# Redesigning a nanobody against a DUF721 protein

The target was a DUF721 domain-containing protein from Schleiferiaceae, and the sequence used may represent just one domain. The site was largely helical, mixing hydrophobic side chains with polar and charged ones.

Target sequence: MKRKNELSLGEVLQLLKKKYGWGDKMMEVAAKNAWYRILGPVAQNHTINISYERQTLTIHLNSSVLREELWMYKEKLIKAINEEIGQEEIVVKNIVLL

Starting nanobody: QVQLQESGGGLVQAGGSLRLSCAASGSTISSYPFGWYRQAPGKEREFVAGILRLGSTYYADSVKGRFTISRDNDTVYLQMNSLKPEDTAVYYCAADPNILSFGLGKAEYWGQGTQVTVSS

The two are predicted to dock like this:
């Protein structure tokens, strides 16, 4: 007999969002996922560490040249990340590239 | 108008090497990010290697350490060493001014492709 109350990951996340709003952990997961989704192989190849705190996404890169290239795209990158997350509230206000 | 033309494909034995070239025509394309993609019969096109405007390179895990992307003005190269039968595919060169499109295999400009066949 299949369990009647089984929920998908998406359904669980919607219930948590409805009950509690977005907490820091949900914003963190969304911001990190957006980074990897938007930059794909670039992110996979060059991200040493990525953290999120107080609407700031901090990315430690293994290439100083890539850091310089992405810095030129910083405002577009912030916009693209927030669009990928899809919330009306801004989740990422700033990006720090290390 | 931007045009991309691949060359250098062919038949090679496993363990061998090939060097692909992508000649770009167009006054501003030399500053674009470039990428190599490949598509084997019956499979989806997959990313192989990319090079960004300032020279950063990145590779698919399956080719890392064996393939090297490089650029000389309007020509992008893919040096393929230690070739394996699973590297057999049509190889495409691609370019896009927007680095943010590249991660999803989207590009404004694509070449016609060059066949690489690796025999065992």
């Amino acid at each position: 007999m299949k369990r009647k109350n089984e929920l998908s990951l998406g359904e669980v996340l919607q219930l948590l969002k409805k009950k509690y709003g977005w907490g820091d952990k949900m914003m963190e997961v969304a911001a990190k996922n957006a980074w990897y989704r938007i930059l794909g192989p670039v992110a996979q190849n060059h991200t040493i560490n990525i953290s999120y705190e107080r609407q700031t996404l901090t990315i430690h890169l293994n290439s100083s040249v890539l850091r310089e290239e992405l810095w030129m795209y910083k405002e577009k990158l912030i916009k693209a990340i927030n669009e990928e997350i899809g919330q009306e509230e801004i989740v990422v206000k700033n990006i720090v590239l290390l | 108008q931007v045009q991309l033309q691949e060359s250098g494909g062919g038949l090679v034995q496993a363990g061998g090497s090939l060097r692909l070239s992508c000649a770009a025509s167009g006054s501003t394309i030399s500053s674009y990010p470039f990428g190599w993609y490949r598509q084997a019969p019956g499979k989806e096109r997959e990313f192989v290697a990319g090079i960004l405007r300032l020279g950063s390179t990145y590779y698919a895990d399956s080719v890392k350490g064996r393939f090297t992307i490089s650029r000389d003005n309007d020509t992008v190269y893919l040096q393929m060493n230690s070739l394996k039968p699973e590297d057999t595919a049509v190889y495409y060169c691609a370019a896009d001014p927007n680095i943010l499109s590249f991660g999803l295999g989207k590009a404004e400009y694509w070449g016609q492709g060059t066949q690489v066949t690796v025999s065992s």

Residues are numbered sequentially along each chain, without an antibody numbering scheme. All structures and binding effects described here were predicted by computer, and none was measured at the bench.

The starting nanobody engaged mainly through two loops. In CDR2, Leu52, Arg53 and Leu54 gathered around target Glu69, while Tyr58 lay against target Pro41, Val42 and Asn45. In CDR3, Pro97 and Ile99 met target Tyr73, and Leu100 reached target Lys76 and Leu77. Each trial was built on the best design so far and compared with it.

## Trial 1: R53P

The calculation was indifferent to R53P, so the starting design stayed. Binder Arg53 had made a backbone hydrogen bond to target Glu69 and leaned on Met72, whereas proline rested against target Tyr73. Binder Ser56 gained a hydrogen bond to Glu69, and Thr57 lost its bond to target His46. Binder Tyr58 traded target Pro41 and Asn45 for His46 and Leu66. These gains and losses apparently balanced.

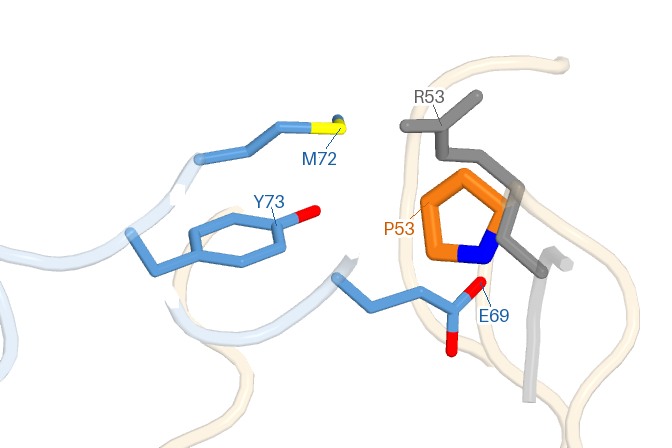
R53P beside target Glu69, Met72 and Tyr73, with the old side chain in gray, the new one in orange and target residues in blue. These views use one predicted model apiece and draw its polar contacts as dashes; some don't hold up in repeat predictions, and the text doesn't count them.

## Trial 2: N98D + I99L + G103L

N98D + I99L + G103L was favored by the calculation, and all three substitutions were carried forward. Binder Asn98 had lacked a regular partner, but aspartate formed a salt bridge with target Lys76. Leu99 kept isoleucine's contact with target Tyr73 and added a backbone hydrogen bond to it, as binder Pro97 lost one. Gly103 had only grazed the target from Ile38 to Pro41, while leucine settled against Leu39 and Val42. Binder Gly55 and Ser56 also gained hydrogen bonds to target Glu69.

Pairing opposite charges and covering exposed hydrophobic surface were both plausible benefits, but this trial could not apportion the credit.

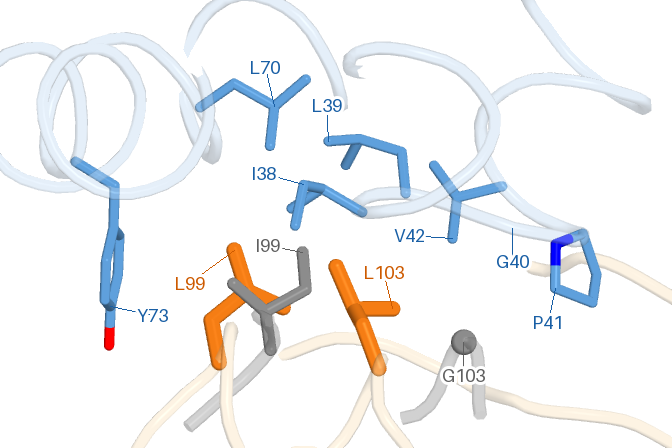
I99L and G103L with target Ile38 through Val42, Leu70 and Tyr73.

## Trial 3: L54S + L99I

The calculation disfavored L54S + L99I, and the pair was dropped. Binder Leu54 had lain across target Glu68 and Glu69, with a backbone hydrogen bond to the latter. The smaller serine touched Val65 instead. At binder position 99, isoleucine gave up both the packing and the hydrogen bond with target Tyr73 and contacted Glu69.

Glu69 also lost its contact with binder Leu52 and its backbone bonds with Arg53 and Gly55. A new salt bridge from Arg53 to Glu69 and contacts between binder Tyr58 and target His46 evidently did not compensate. Either substitution could have unsettled this region.

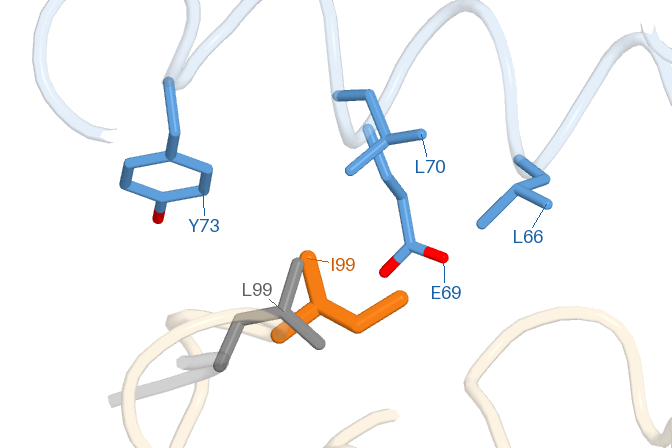
L99I among target Leu66, Glu69, Leu70 and Tyr73.

## Trial 4: Y58F

Y58F was favored and gave the new best design so far. Phenylalanine lay against the same target residues as tyrosine: Pro41, Val42 and Asn45. Binder Leu103 gained contact with Pro41, while the backbone hydrogen bonds from binder Gly55 to target Glu69 and from binder Leu99 to target Tyr73 disappeared.

The only chemical difference was the missing hydroxyl. A hydroxyl is costly to take out of water unless it finds a good partner, so the plain ring may have suited this largely nonpolar patch better.

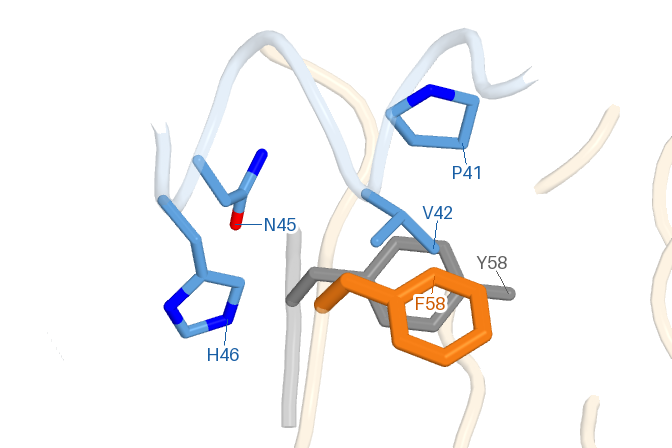
Y58F with target Pro41, Val42, Asn45 and His46.

## Trial 5: L54R + L99I + L103G

L54R + L99I + L103G was strongly disfavored and was discarded. Binder Arg54 kept the backbone bond to target Glu69, formed a salt bridge with Glu68 and reached Met72. Ile99 touched target Leu70 as well as Tyr73, and binder Leu100 picked up target Leu77. However, Gly103 exchanged leucine's cover of target Leu39, Pro41 and Val42 for a hydrogen bond between its backbone and that of Ile38. Binder Ser56 also lost its hydrogen bonds to target Leu66 and Glu69.

The uncovered hydrophobic patch and the detached serine were plausible costs, although no single substitution could be blamed.

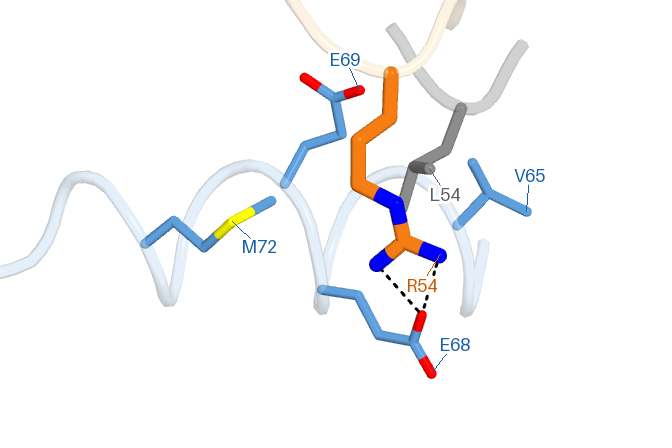
L54R near target Val65, Glu68, Glu69 and Met72.

## Trial 6: K106E

K106E left the prediction essentially unchanged and was not kept. Neither lysine nor glutamate at this CDR3 position made lasting contact with the target, which probably explains why even a charge reversal mattered so little.

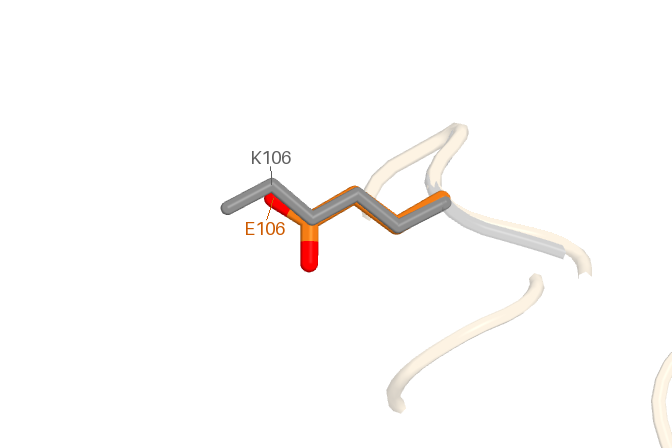
K106E, with no target residue close enough to be drawn.

## Trial 7: L52Y + F58L + P97R

The calculation strongly disfavored L52Y + F58L + P97R, and none of the three was retained. Beforehand, binder Leu52 had rested on target Glu69, Phe58 had covered target Pro41, Val42 and Asn45, and Pro97 had brushed target Tyr73. The variant could not be placed reliably on the target, so there were no new contacts to interpret. Extra bulk at 52, loss of the ring at 58 and a long charged side chain at 97 all remained possible causes.

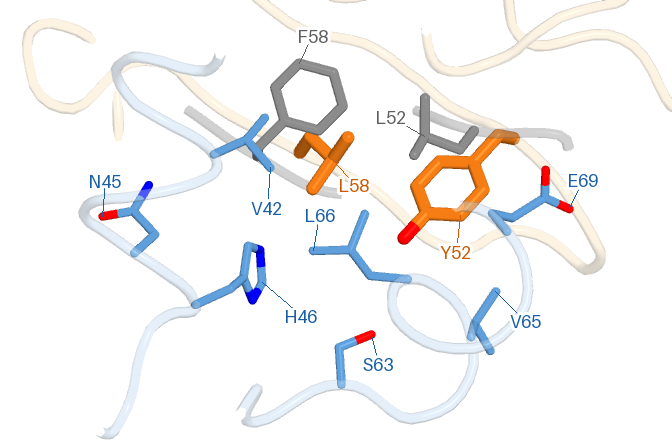
F58L and L52Y with target Val42, Asn45, His46, Ser63, Val65, Leu66 and Glu69.

## Trial 8: P33N + R53P + L99I

P33N + R53P + L99I was disfavored by a wide margin and set aside. In CDR1, Pro33 had skimmed target Tyr73, and asparagine found no consistent partner. Binder Pro53 lost arginine's backbone bond to target Glu69, keeping only a glancing contact. Ile99 stayed on target Tyr73 and added Leu70.

These modest changes did not explain so large a loss. Moving prolines and introducing a β-branched residue can alter loop shape, but that was conjecture. Notably, L99I had also been present in the disfavored trials 3 and 5.

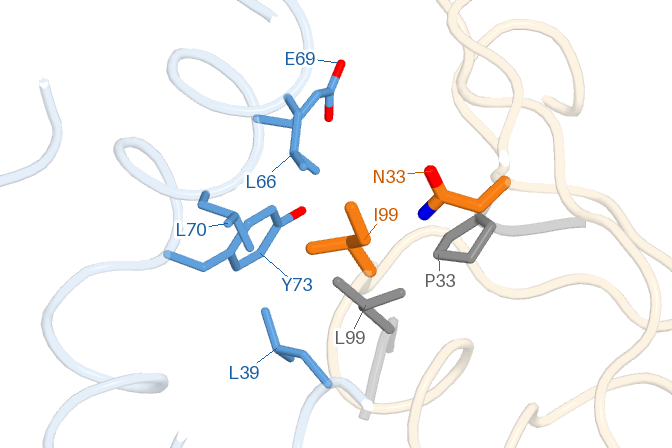
L99I and P33N alongside target Leu39, Leu66, Glu69, Leu70 and Tyr73.

## Trial 9: L99N + L103F

With L99N + L103F, the design was strongly disfavored, so both leucines stayed. Binder Asn99 still met target Tyr73, but offered its ring a polar amide in place of hydrocarbon. Phe103 kept target Leu39 and Val42, lost Pro41 and reached Leu70. Partly burying the amide may have been costly, or the larger, stiffer phenylalanine may have fitted poorly. The trial did not separate the two.

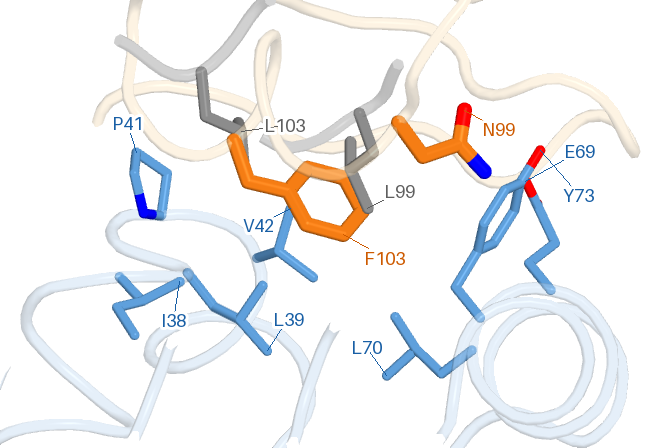
L103F and L99N with target Ile38, Leu39, Pro41, Val42, Glu69, Leu70 and Tyr73.

## Trial 10: R53F + L54F

R53F + L54F was heavily disfavored by the calculation and went no further. Both binder positions kept their backbone bonds to target Glu69. Phe53 added contact with target Tyr73, and Phe54 added Met72 while remaining against Glu68 and Glu69. The contacts therefore gave no clear reason for the loss, though two adjacent rings may have been awkward on this acidic stretch of helix.

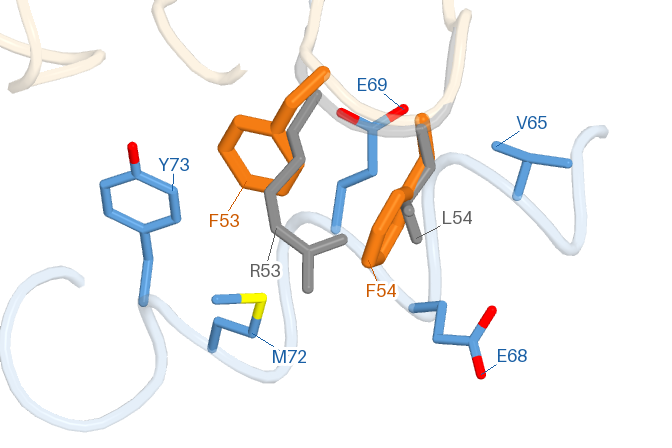
L54F and R53F beside target Val65, Glu68, Glu69, Met72 and Tyr73.

## Trial 11: R53P + S101K

The calculation favored R53P + S101K, and both substitutions entered the best design so far. Binder Pro53 gave up the backbone bond to target Glu69 and only grazed that residue. Position 101 had no persistent target partner as either serine or lysine.

Direct contacts did not account for the gain. Proline might have stiffened CDR2, or lysine might have changed the longer-range electrostatics. Because R53P had been neutral alone in trial 1 and part of a large loss in trial 8, any benefit from it would have depended on context.

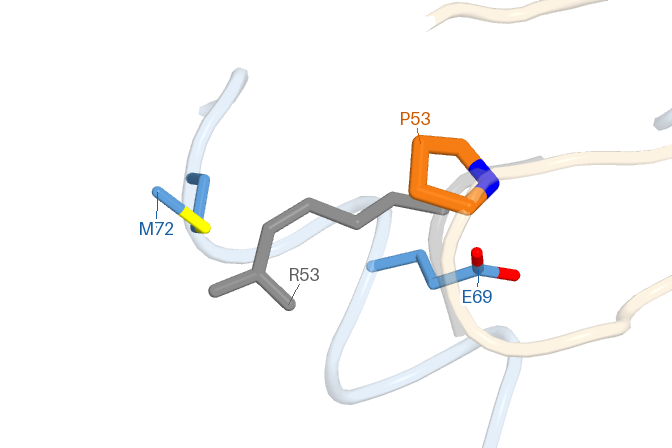
R53P with target Glu69 and Met72.

## Trial 12: F102L

F102L was favored and carried forward. Neither side chain held a stable contact with the target, so the interface offered no direct explanation. Position 102 lay between binder Leu100 and Leu103, and a smaller residue there may have helped the loop present those neighbors.

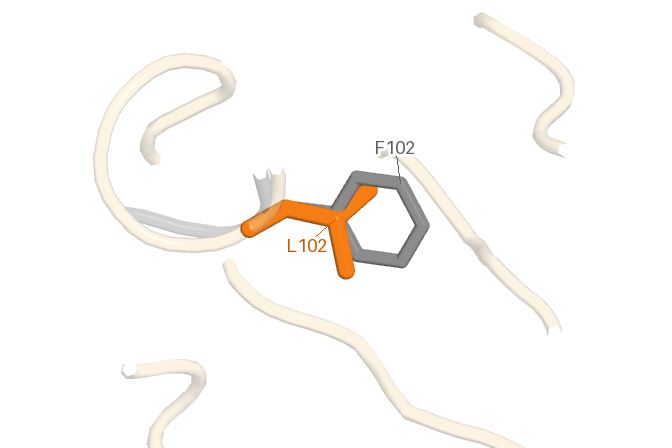
F102L, with no target residue within drawing distance.

## Trial 13: S31K

S31K made no appreciable difference to the calculation, and serine was retained. This CDR1 position did not engage the target consistently before or after the substitution, so the added charge presumably had nothing to pair with.

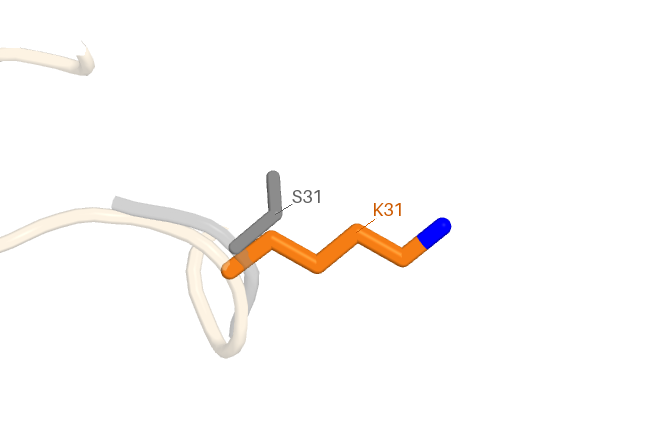
S31K, with no target residue near enough to show.

## Trial 14: L103D

The calculation strongly disfavored L103D, leaving leucine in place. Binder Leu103 had covered target Leu39, Pro41 and Val42. Aspartate kept only Leu39 of these and made a hydrogen bond to the backbone of target Gly40. Binder Leu100 also lost contact with target Ile38.

This substitution isolated position 103. The likely reading was that the new hydrogen bond could not repay the lost hydrophobic contact and the cost of holding a carboxylate against a nonpolar surface.

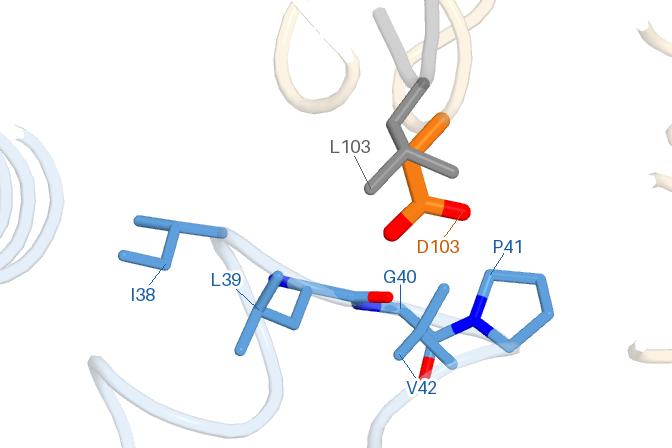
L103D against target Ile38, Leu39, Gly40, Pro41 and Val42.

## Trial 15: P97L

P97L was neither favored nor disfavored, and proline stayed. In the best design so far, binder Pro97 again had a backbone hydrogen bond to target Tyr73, and leucine preserved it. An interaction made through the main chain can survive a change of side chain, which seemed to be the case here.

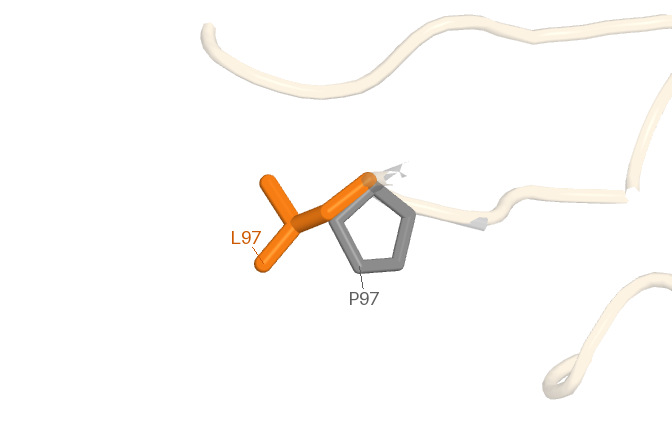
P97L, with no target residue close enough to appear.

## Trial 16: T28G + L54R + P97L

T28G + L54R + P97L came out about level with the best design so far and was not adopted. Binder position 28 had no regular target contact as threonine or glycine, and Leu97 kept the backbone bond to target Tyr73. Arg54 retained leucine's packing and backbone bond with target Glu69, while forming a salt bridge with Glu68.

Arginine's long aliphatic stem may have stood in for leucine, with the salt bridge adding little. This suggested that the loss in trial 5 owed more to its CDR3 substitutions than to L54R.

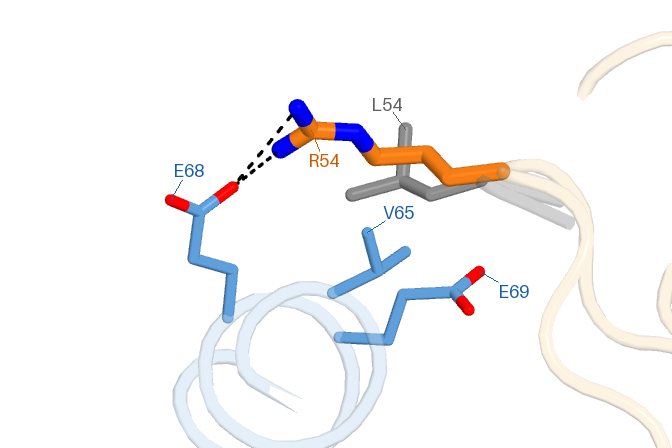
L54R next to target Val65, Glu68 and Glu69.

## The final design

The best design overall came from trial 12 and carried R53P + Y58F + N98D + I99L + S101K + F102L + G103L. The calculation strongly favored it over the starting nanobody, and its interface was predicted with confidence.

Final sequence: QVQLQESGGGLVQAGGSLRLSCAASGSTISSYPFGWYRQAPGKEREFVAGILPLGSTFYADSVKGRFTISRDNDTVYLQMNSLKPEDTAVYYCAADPDLLKLLLGKAEYWGQGTQVTVSS

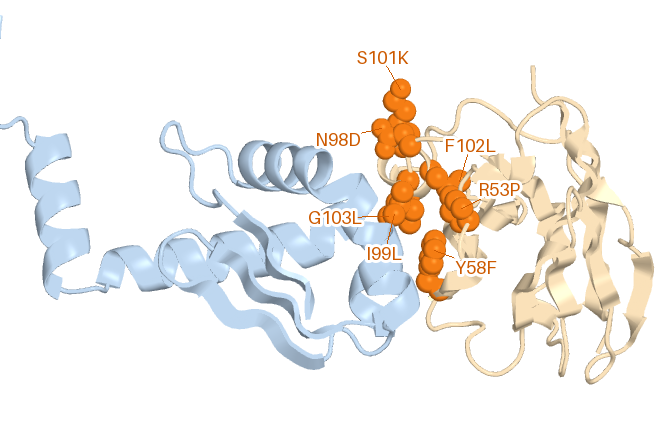
The whole final complex, with the target in pale blue, the binder in pale orange and the side chains that differ from the start as orange spheres.

## What this target wants from a binder

The predictions favored hydrophobic cover over target Leu39, Pro41 and Val42, supplied by binder Leu103 and Phe58, with framework Phe47 also touching Pro41. Single substitutions supported leucine over aspartate at 103 and phenylalanine over tyrosine at 58. Glycine or phenylalanine at 103 and leucine at 58 fared badly, although only in combinations.

At target Tyr73 and Lys76, the favored CDR3 used Leu99 against the ring and Asp98 for a salt bridge, while Leu100 spanned target Ile38 and Lys76. Every trial that replaced Leu99 was disfavored, but neither it nor Asp98 was tested alone. Binder position 97 bonded through its backbone and accepted proline or leucine.

Around target Glu68 and Glu69, the favored designs kept the packing of binder Leu52 and Leu54 and the hydrogen bonds of Ser56. The backbones of binder Thr57 and Tyr59 held target His46 and Asn45. Position 54 appeared to suit a side chain with aliphatic length, since arginine was tolerated in one combination, whereas serine and phenylalanine appeared only in losses. At the binder's margins, the predictions favored Leu102 and the pairing of Pro53 with Lys101, for reasons the contacts did not reveal.

The predictions argued against an acidic residue on the hydrophobic patch and against paired aromatic rings at binder positions 53 and 54. Changing the charge at binder positions 31 or 106 brought no computed benefit, and new salt bridges or hydrogen bonds did not rescue designs that gave up the packing of Leu103.